Designing an antibody Fv against a bacterial nucleotidyltransferase

The target is a bacterial nucleotidyltransferase, or possibly one domain of it, and its residues carry no prefix: MTPRTLSRDDILAELRRLKPELSRRYGVNRMALFGSFAKGEARPGSDIDVVVELDEPDLFALVHIKEELESALRCSVDIIPYTELMNGFLKARIQREAVYV

The starting Fv, with heavy (H:) and light (L:) chains each numbered sequentially: VH: EVQLQESGPSLVKPSQTLSLTCSVTGDSVTKLLLSWIRKFPGNKLEYMGYIYNAGTINYHPSLKSRISITRDTSKNQYYLQLNSVTTEDTATYYCASLPRGVWGAGTTVTVSS VL: DIVLTQSPATLSVTPGDSVSLSCRASQSVRLSLHWYQQKSHESPRLLIKYADVLFSGIPSRFSGSGSGTDFTLSINSVETEDFGMYFCQQSKGNYVTFGGGTKLEIK

Here is the predicted structure of the unmutated complex.
């Protein structure tokens, strides 16, 4: 199957399907789509931007979440951990654009 | 498929710096969580530290004053430097990406006069 | 550091036996506990990630269970290629640590 531009709703459906196990295994508290796919502006080759809040900091979990999402969506995924100390411009962008599942 | 291969000297004199290279194929060094791990005589494994993403580094506190992990994205390699070695640093050194379950074959380094 | 204590240190079995290997953490690691096999002169091989998830390409006779501080690796009907060292590893703490290992050997 060749890559195609996924719809926003396709991505949200997959994120919603996967969240229960990601929460159990990796401690995902909240998860949202943001960026070009959330705004409906994605182009072929765009990365899917996903923000996650974890119960506790866990870098290994972030790597595993990224890999599982990429496998399920068959598209490149950028995982951004939400923290209070994150880059202010990125934080504001997430607050403006995020679609939580 | 990600593959890792260690290279470097097998013998280092006490007080010198141990320098090892890990060559990475199958993915970019900037996208992997890349670690150095060593196994001492007697089968004890020690996690030394990692480099990830935009260059975030974490070192085990027992090594923090002597260790450096760096990478070169143009060569797709990452490196270990361990300063002021003693005979107690004699071990088999592995490069690994633990989240991917991928290890190099390991390289045995002896610290001896 | 989170100390991982593995028991027994050595387990002698006959091919076909079923065995369980224990790993106990000094404080809770929730599910962030992983199992490796290492045979002589080989690098470690990931068997189980996150307590109970079988890694790709690992035979289904391997399974993991547990959470928090007590974890078990089970091998149903040991085969001759299974003899070697088994290590647990945690990834929850600030620093990764490994257990001291269990040697699985032929009786």

Every structure here is predicted, and every statement about binding is inferred from those predictions, with nothing measured.

Q: H:L98 in CDR-H3 rests on F60, while L:Y50 in CDR-L2 lies against R25, Y26 and H64 and hydrogen-bonds to the A61 backbone. What does H:L98A+L:Y50L do?

A: Predicted binding is reduced, so the start remains the working design. Alanine still touches F60, but leucine loses R25 and the hydrogen bond. Either smaller side chain may fill its space less well.

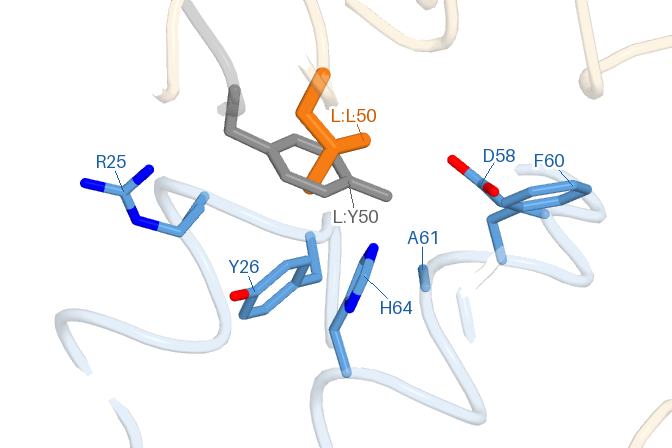
L:Y50L near R25, Y26, A61 and H64, with the old side chain gray, the new one orange and target residues blue. In every panel, a dashed line is a polar contact in that particular model; the text goes by what most predictions agree on, which may be fewer bonds.

Q: Neither H:N58 in CDR-H2 nor L:G93 in CDR-L3 has a steady target contact. How does H:N58Y+L:G93R fare?

A: The calculation favors it, and it becomes the working design. The tyrosine stays out of contact, while the arginine forms a salt bridge with E56. That charge pairing is a plausible cause, though neither substitution is tested alone.

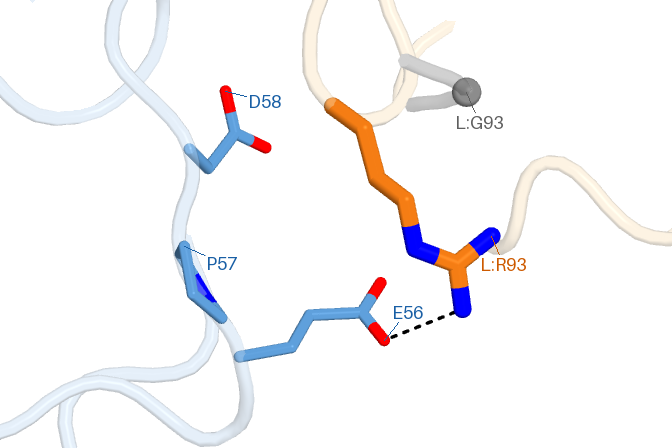
L:G93R beside E56, P57 and D58.

Q: L:D52 in CDR-L2 forms a salt bridge with R24. What follows from L:D52L?

A: Predicted binding is greatly reduced, and the aspartate stays. Leucine only grazes R24, and L:L31 loses its contact there too. This exposed arginine probably needs an opposite charge, which a similarly sized hydrocarbon cannot supply.

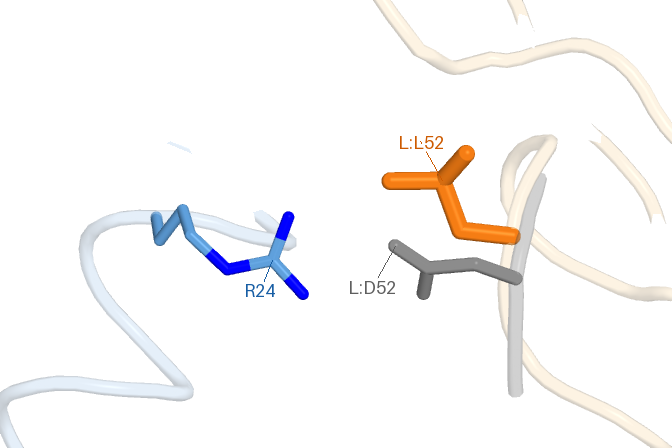
L:D52L beside R24.

Q: L:L31 in CDR-L1 leans on R24, and L:R93 pairs with E56. What about L:L31S+L:R93F?

A: The pair is expected to hurt badly and is dropped. Serine has no steady contact, phenylalanine merely brushes P57, D58 and L59, and L:R30 loses a hydrogen bond to the R24 backbone. Lost packing and a nonpolar ring beside an acidic loop could both contribute.

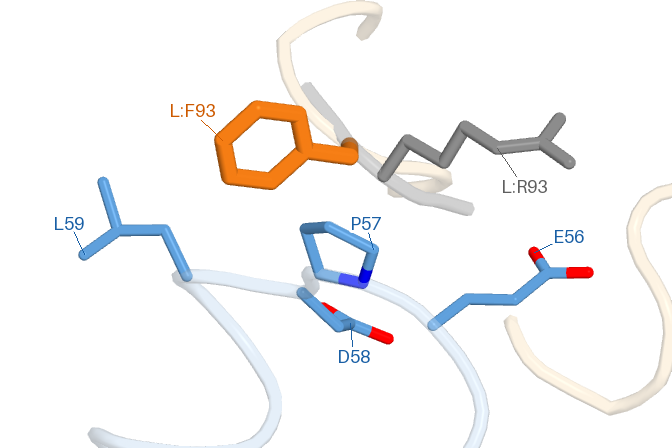
L:R93F with E56, P57, D58 and L59.

Q: L:S32 in CDR-L1 just reaches D58. What happens with L:S32L?

A: The calculation strongly disfavors it, so serine stays. Leucine presses against D58, and L:R93 gains a backbone hydrogen bond with P57, but L:R30 and L:L31 both let go of R24. Hydrophobic bulk beside a carboxylate likely fits poorly and displaces the loop.

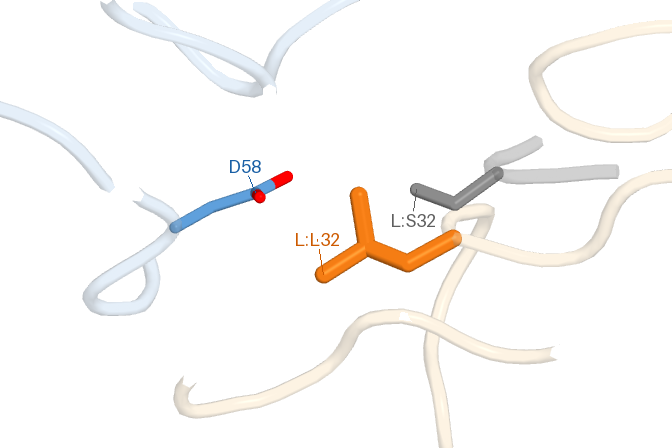
L:S32L beside D58.

Q: H:L98 touches F60, H:R100 in CDR-H3 pairs with E67, L:L31 touches R24, and L:Y50 covers R25, Y26 and H64. How does H:L98M+H:R100L+L:L31V+L:Y50S compare?

A: Predicted binding is sharply reduced, and the variant is set aside. Methionine keeps F60, valine shifts to R25, and serine hydrogen-bonds with R25 and H64, but H:L100 loses E67. The new polar contacts may not repay the missing salt bridge and aromatic surface.

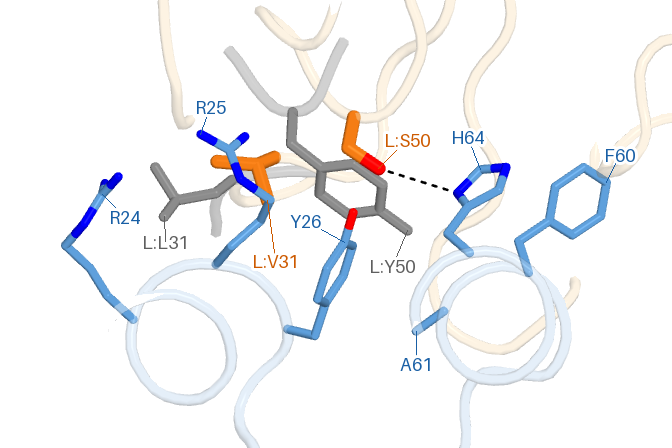
L:Y50S+L:L31V with R24, R25, Y26 and H64.

Q: Return to L:L31 on R24 and L:R93 on E56. What does L:L31M+L:R93S do?

A: Predicted binding is essentially unchanged, and the working design stands. Methionine settles on R25, serine hydrogen-bonds to the P57 backbone, and L:R30 trades the R24 backbone for a salt bridge with D55. These contacts may compensate, so the bridge from L:R93 appears replaceable.

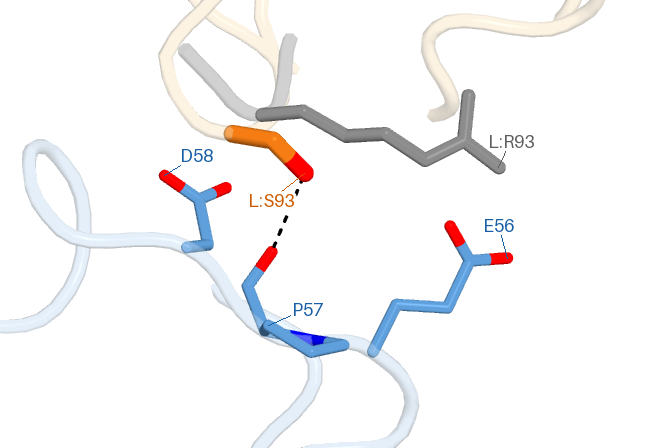
L:R93S with E56, P57 and D58.

Q: H:Y52 in CDR-H2 lies on L59 and V63, H:L98 on F60, H:R100 on E67, and L:Y50 on R25, Y26 and H64. What comes of H:Y52N+H:L98I+H:R100K+L:Y50K?

A: It is strongly disfavored by the calculation and discarded. No reliable binding arrangement emerges, so contacts cannot explain the result. Removing both aromatic rings and putting lysine near R25 are possible causes.

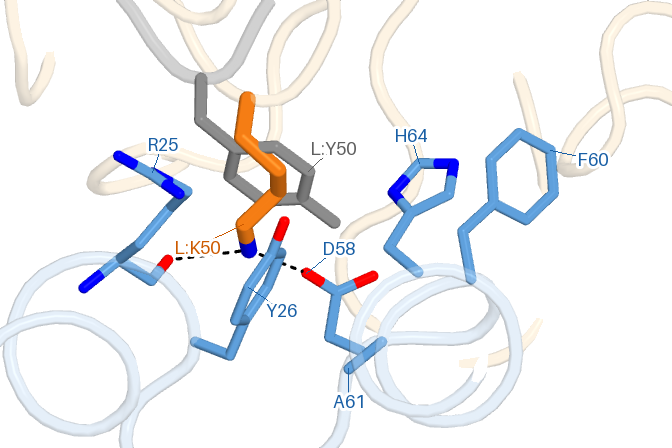
L:Y50K with R25, Y26 and H64.

Q: H:P99 in CDR-H3 meets F60, V63 and H64 on a target helix. What is the effect of H:P99V?

A: Predicted binding is improved, and valine joins the working design. It keeps V63 and H64 but gives up F60, so added contacts do not explain the gain. Releasing proline's backbone constraint may let the loop sit more comfortably.

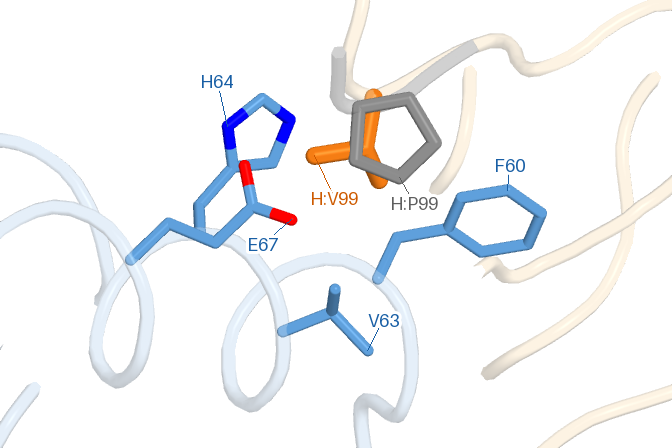
H:P99V with F60, V63 and H64.

Q: H:Y50 in CDR-H2 covers L59 and F60, H:V99 meets V63 and H64, H:R100 pairs with E67, and L:L31 touches R24. What about H:Y50F+H:V99S+H:R100N+L:L31K?

A: This is expected to hurt greatly and is not kept. The complex cannot be modelled with confidence, leaving no contacts to interpret. Less nonpolar surface in CDR-H3, its lost charge, or lysine beside R24 might each matter.

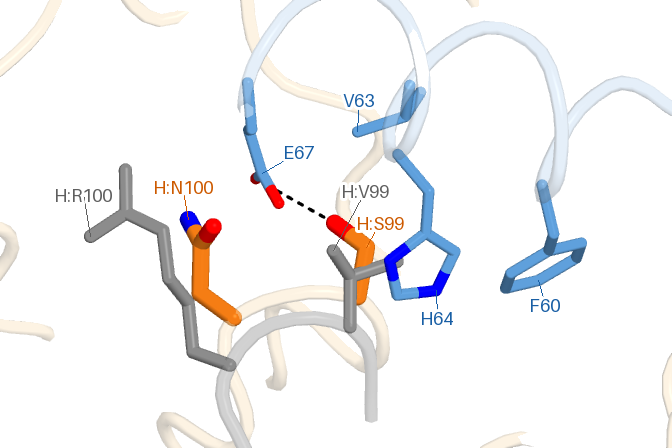
H:V99S+H:R100N with V63, H64 and E67.

Q: H:Y52 touches L59 and V63, L:R30 in CDR-L1 bonds to the R24 backbone, L:L31 leans on R24, and L:R93 pairs with E56. How does H:Y52I+L:R30K+L:L31G+L:R93I fare?

A: Predicted binding is much reduced, so nothing carries forward. The binder shifts: H:I52 moves to L62 and K66, L:I93 meets P57, D58 and P81, lysine pairs with E56, and glycine has no steady partner. H:L33 and H:Y50 lose F60, suggesting that the new position covers the hydrophobic patch less well.

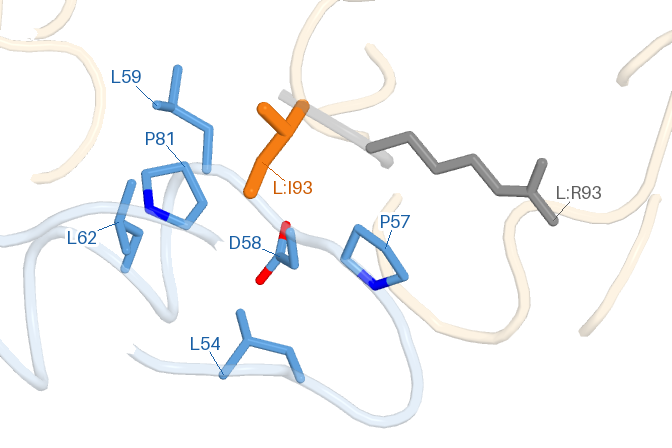
L:R93I near P57, D58 and P81, with the old binder laid onto the new pose.

Q: L:K92 in CDR-L3 lies against E56 and forms a salt bridge with it. What does L:K92H do?

A: It leaves predicted binding about unchanged, and lysine stays. Histidine hydrogen-bonds to E56, while L:R30 switches from R24 to D55. With L:R93 also serving E56, a full charge here is probably unnecessary.

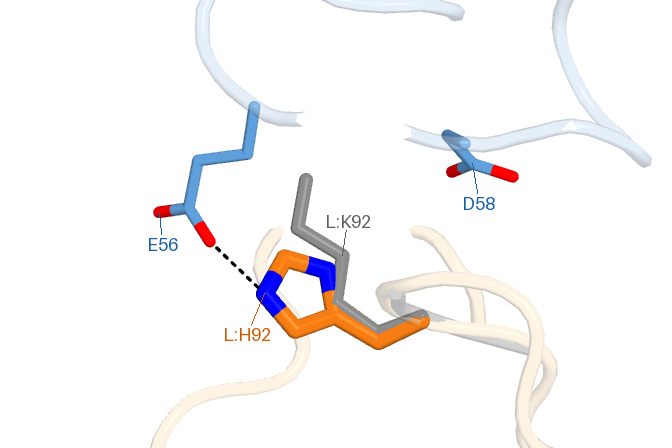
L:K92H with E56 and D58.

Q: H:V99 meets V63 and H64, L:R30 bonds to R24, L:R93 pairs with E56, and L:N94 in CDR-L3 touches D58 and bonds to the L59 backbone. What follows from H:V99P+L:R30G+L:R93F+L:N94V?

A: The calculation disfavors it heavily, and it is dropped. Proline regains F60, but none of the new light-chain residues holds a steady contact. Stripping polar partners from the acidic loop likely adds to the cost of undoing the valine.

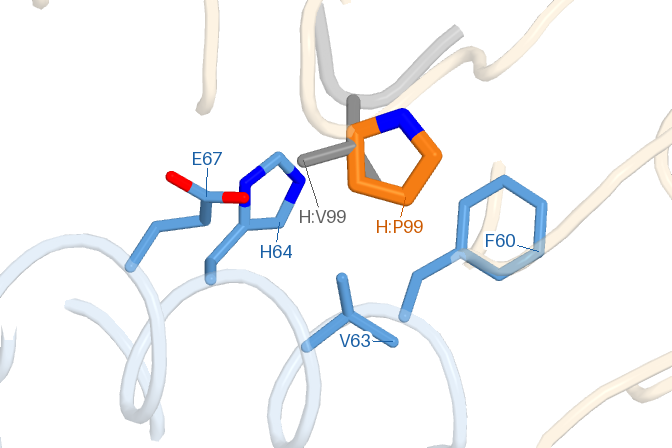
H:V99P with F60, V63 and H64.

Q: H:L33 in CDR-H1 sits on L59 and F60, and L:Y50 on R25, Y26 and H64. What happens with H:L33F+L:Y50D?

A: Predicted binding is greatly reduced, and both originals stay. Phenylalanine meets L59, L62 and V63, and aspartate hydrogen-bonds with R25 and H64. Meanwhile H:Y50 loses F60, H:Y52 loses L59, and H:R100 no longer lies against E67. Crowding by the new ring or loss of the tyrosine's broad face could be responsible.

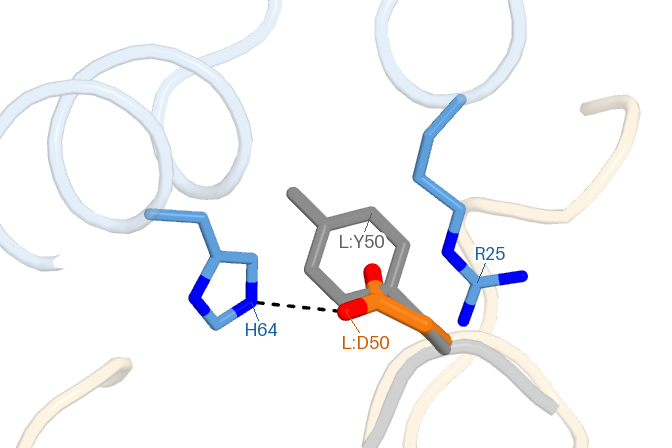
L:Y50D with R25 and H64, with the old binder laid onto the new pose.

Q: H:V99 meets V63 and H64, L:L31 touches R24, L:S32 grazes D58, and L:K92 pairs with E56. What about H:V99T+L:L31M+L:S32L+L:K92R?

A: The combination is expected to hurt and is not adopted. Threonine keeps valine's contacts and adds a hydrogen bond to E67, and arginine keeps the E56 bridge, but L:M31 and L:L32 only skim the target. L:S32L is the natural suspect, having been disfavored alone.

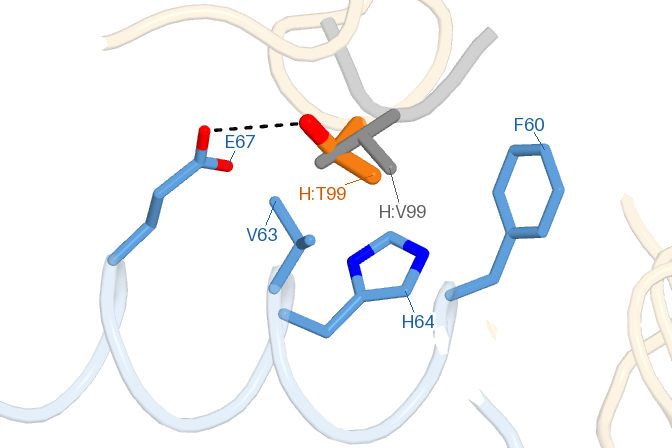
H:V99T with V63, H64 and E67.

Q: H:N53 in CDR-H2, L:F55 in CDR-L2 and L:Y95 in CDR-L3 have no steady target contacts, while L:K92 pairs with E56. How does H:N53G+L:F55H+L:K92H+L:Y95S compare?

A: Predicted binding is improved, and this becomes the working design. L:H92 lightly touches E56 and D58, the other new residues remain out of contact, and L:R30 leaves R24 to pair with D55. That switch also accompanies the neutral L:K92H variant, so the contacts do not explain the gain. The other substitutions may act through loop shape.

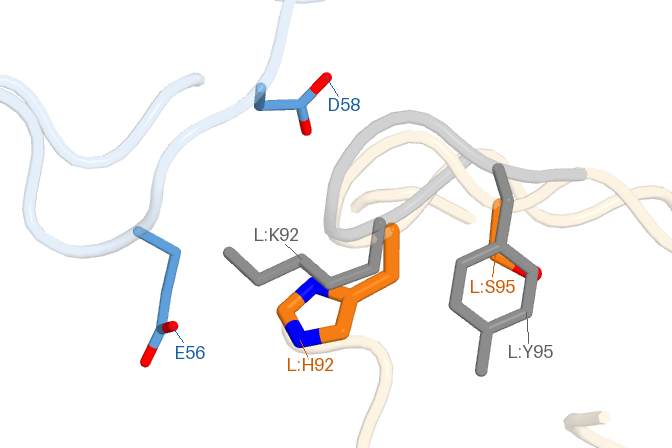
L:K92H+L:Y95S with E56 and D58.

This last variant is the best overall, with predicted binding greatly improved over the start and a confidently modelled interface. It carries H:N53G+H:N58Y+H:P99V+L:F55H+L:K92H+L:G93R+L:Y95S.

Its sequence is: VH: EVQLQESGPSLVKPSQTLSLTCSVTGDSVTKLLLSWIRKFPGNKLEYMGYIYGAGTIYYHPSLKSRISITRDTSKNQYYLQLNSVTTEDTATYYCASLVRGVWGAGTTVTVSS VL: DIVLTQSPATLSVTPGDSVSLSCRASQSVRLSLHWYQQKSHESPRLLIKYADVLHSGIPSRFSGSGSGTDFTLSINSVETEDFGMYFCQQSHRNSVTFGGGTKLEIK

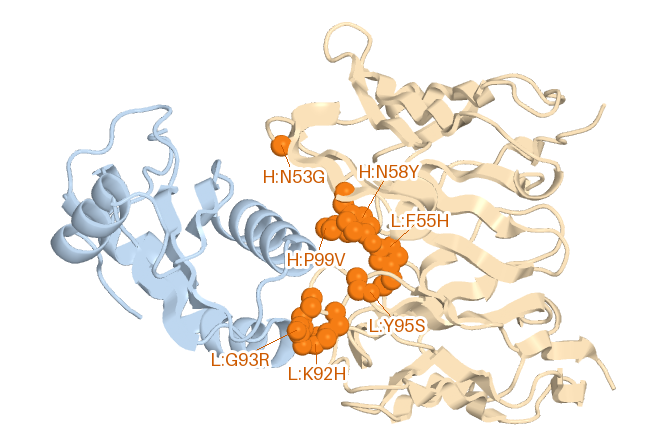
The final complex, with the target pale blue, the binder pale orange and side chains that differ from the start as orange spheres.

The predictions favor nonpolar and aromatic cover for the helical patch of L59, F60, V63 and H64. H:L33, H:Y50, H:Y52, H:L98 and H:V99 provide it, with L:S91 and L:V96 also meeting F60. Valine is preferred to proline at H:99. L:Y50 spans R25, Y26 and H64, and every variant replacing it is disfavored, though each includes other substitutions.

Around that patch, the predictions favor complementary charges. The clearest case is L:D52 facing R24, with L:L31 and L:V53 lying along R24 and R25. H:R100 pairs with E67, and the acidic loop from D55 to D58 is met by L:R30, L:R93 and L:N94. There is some latitude here: L:92 accepts histidine, and serine at L:93 is tolerated together with methionine at L:31.

The calculations argue against leucine at L:52 or L:32, where a small polar residue seems to suit. Less firmly, because the evidence comes from combinations, they disfavor hydrophobic residues at L:93, very small ones at L:31, and replacing the interface tyrosines or H:R100.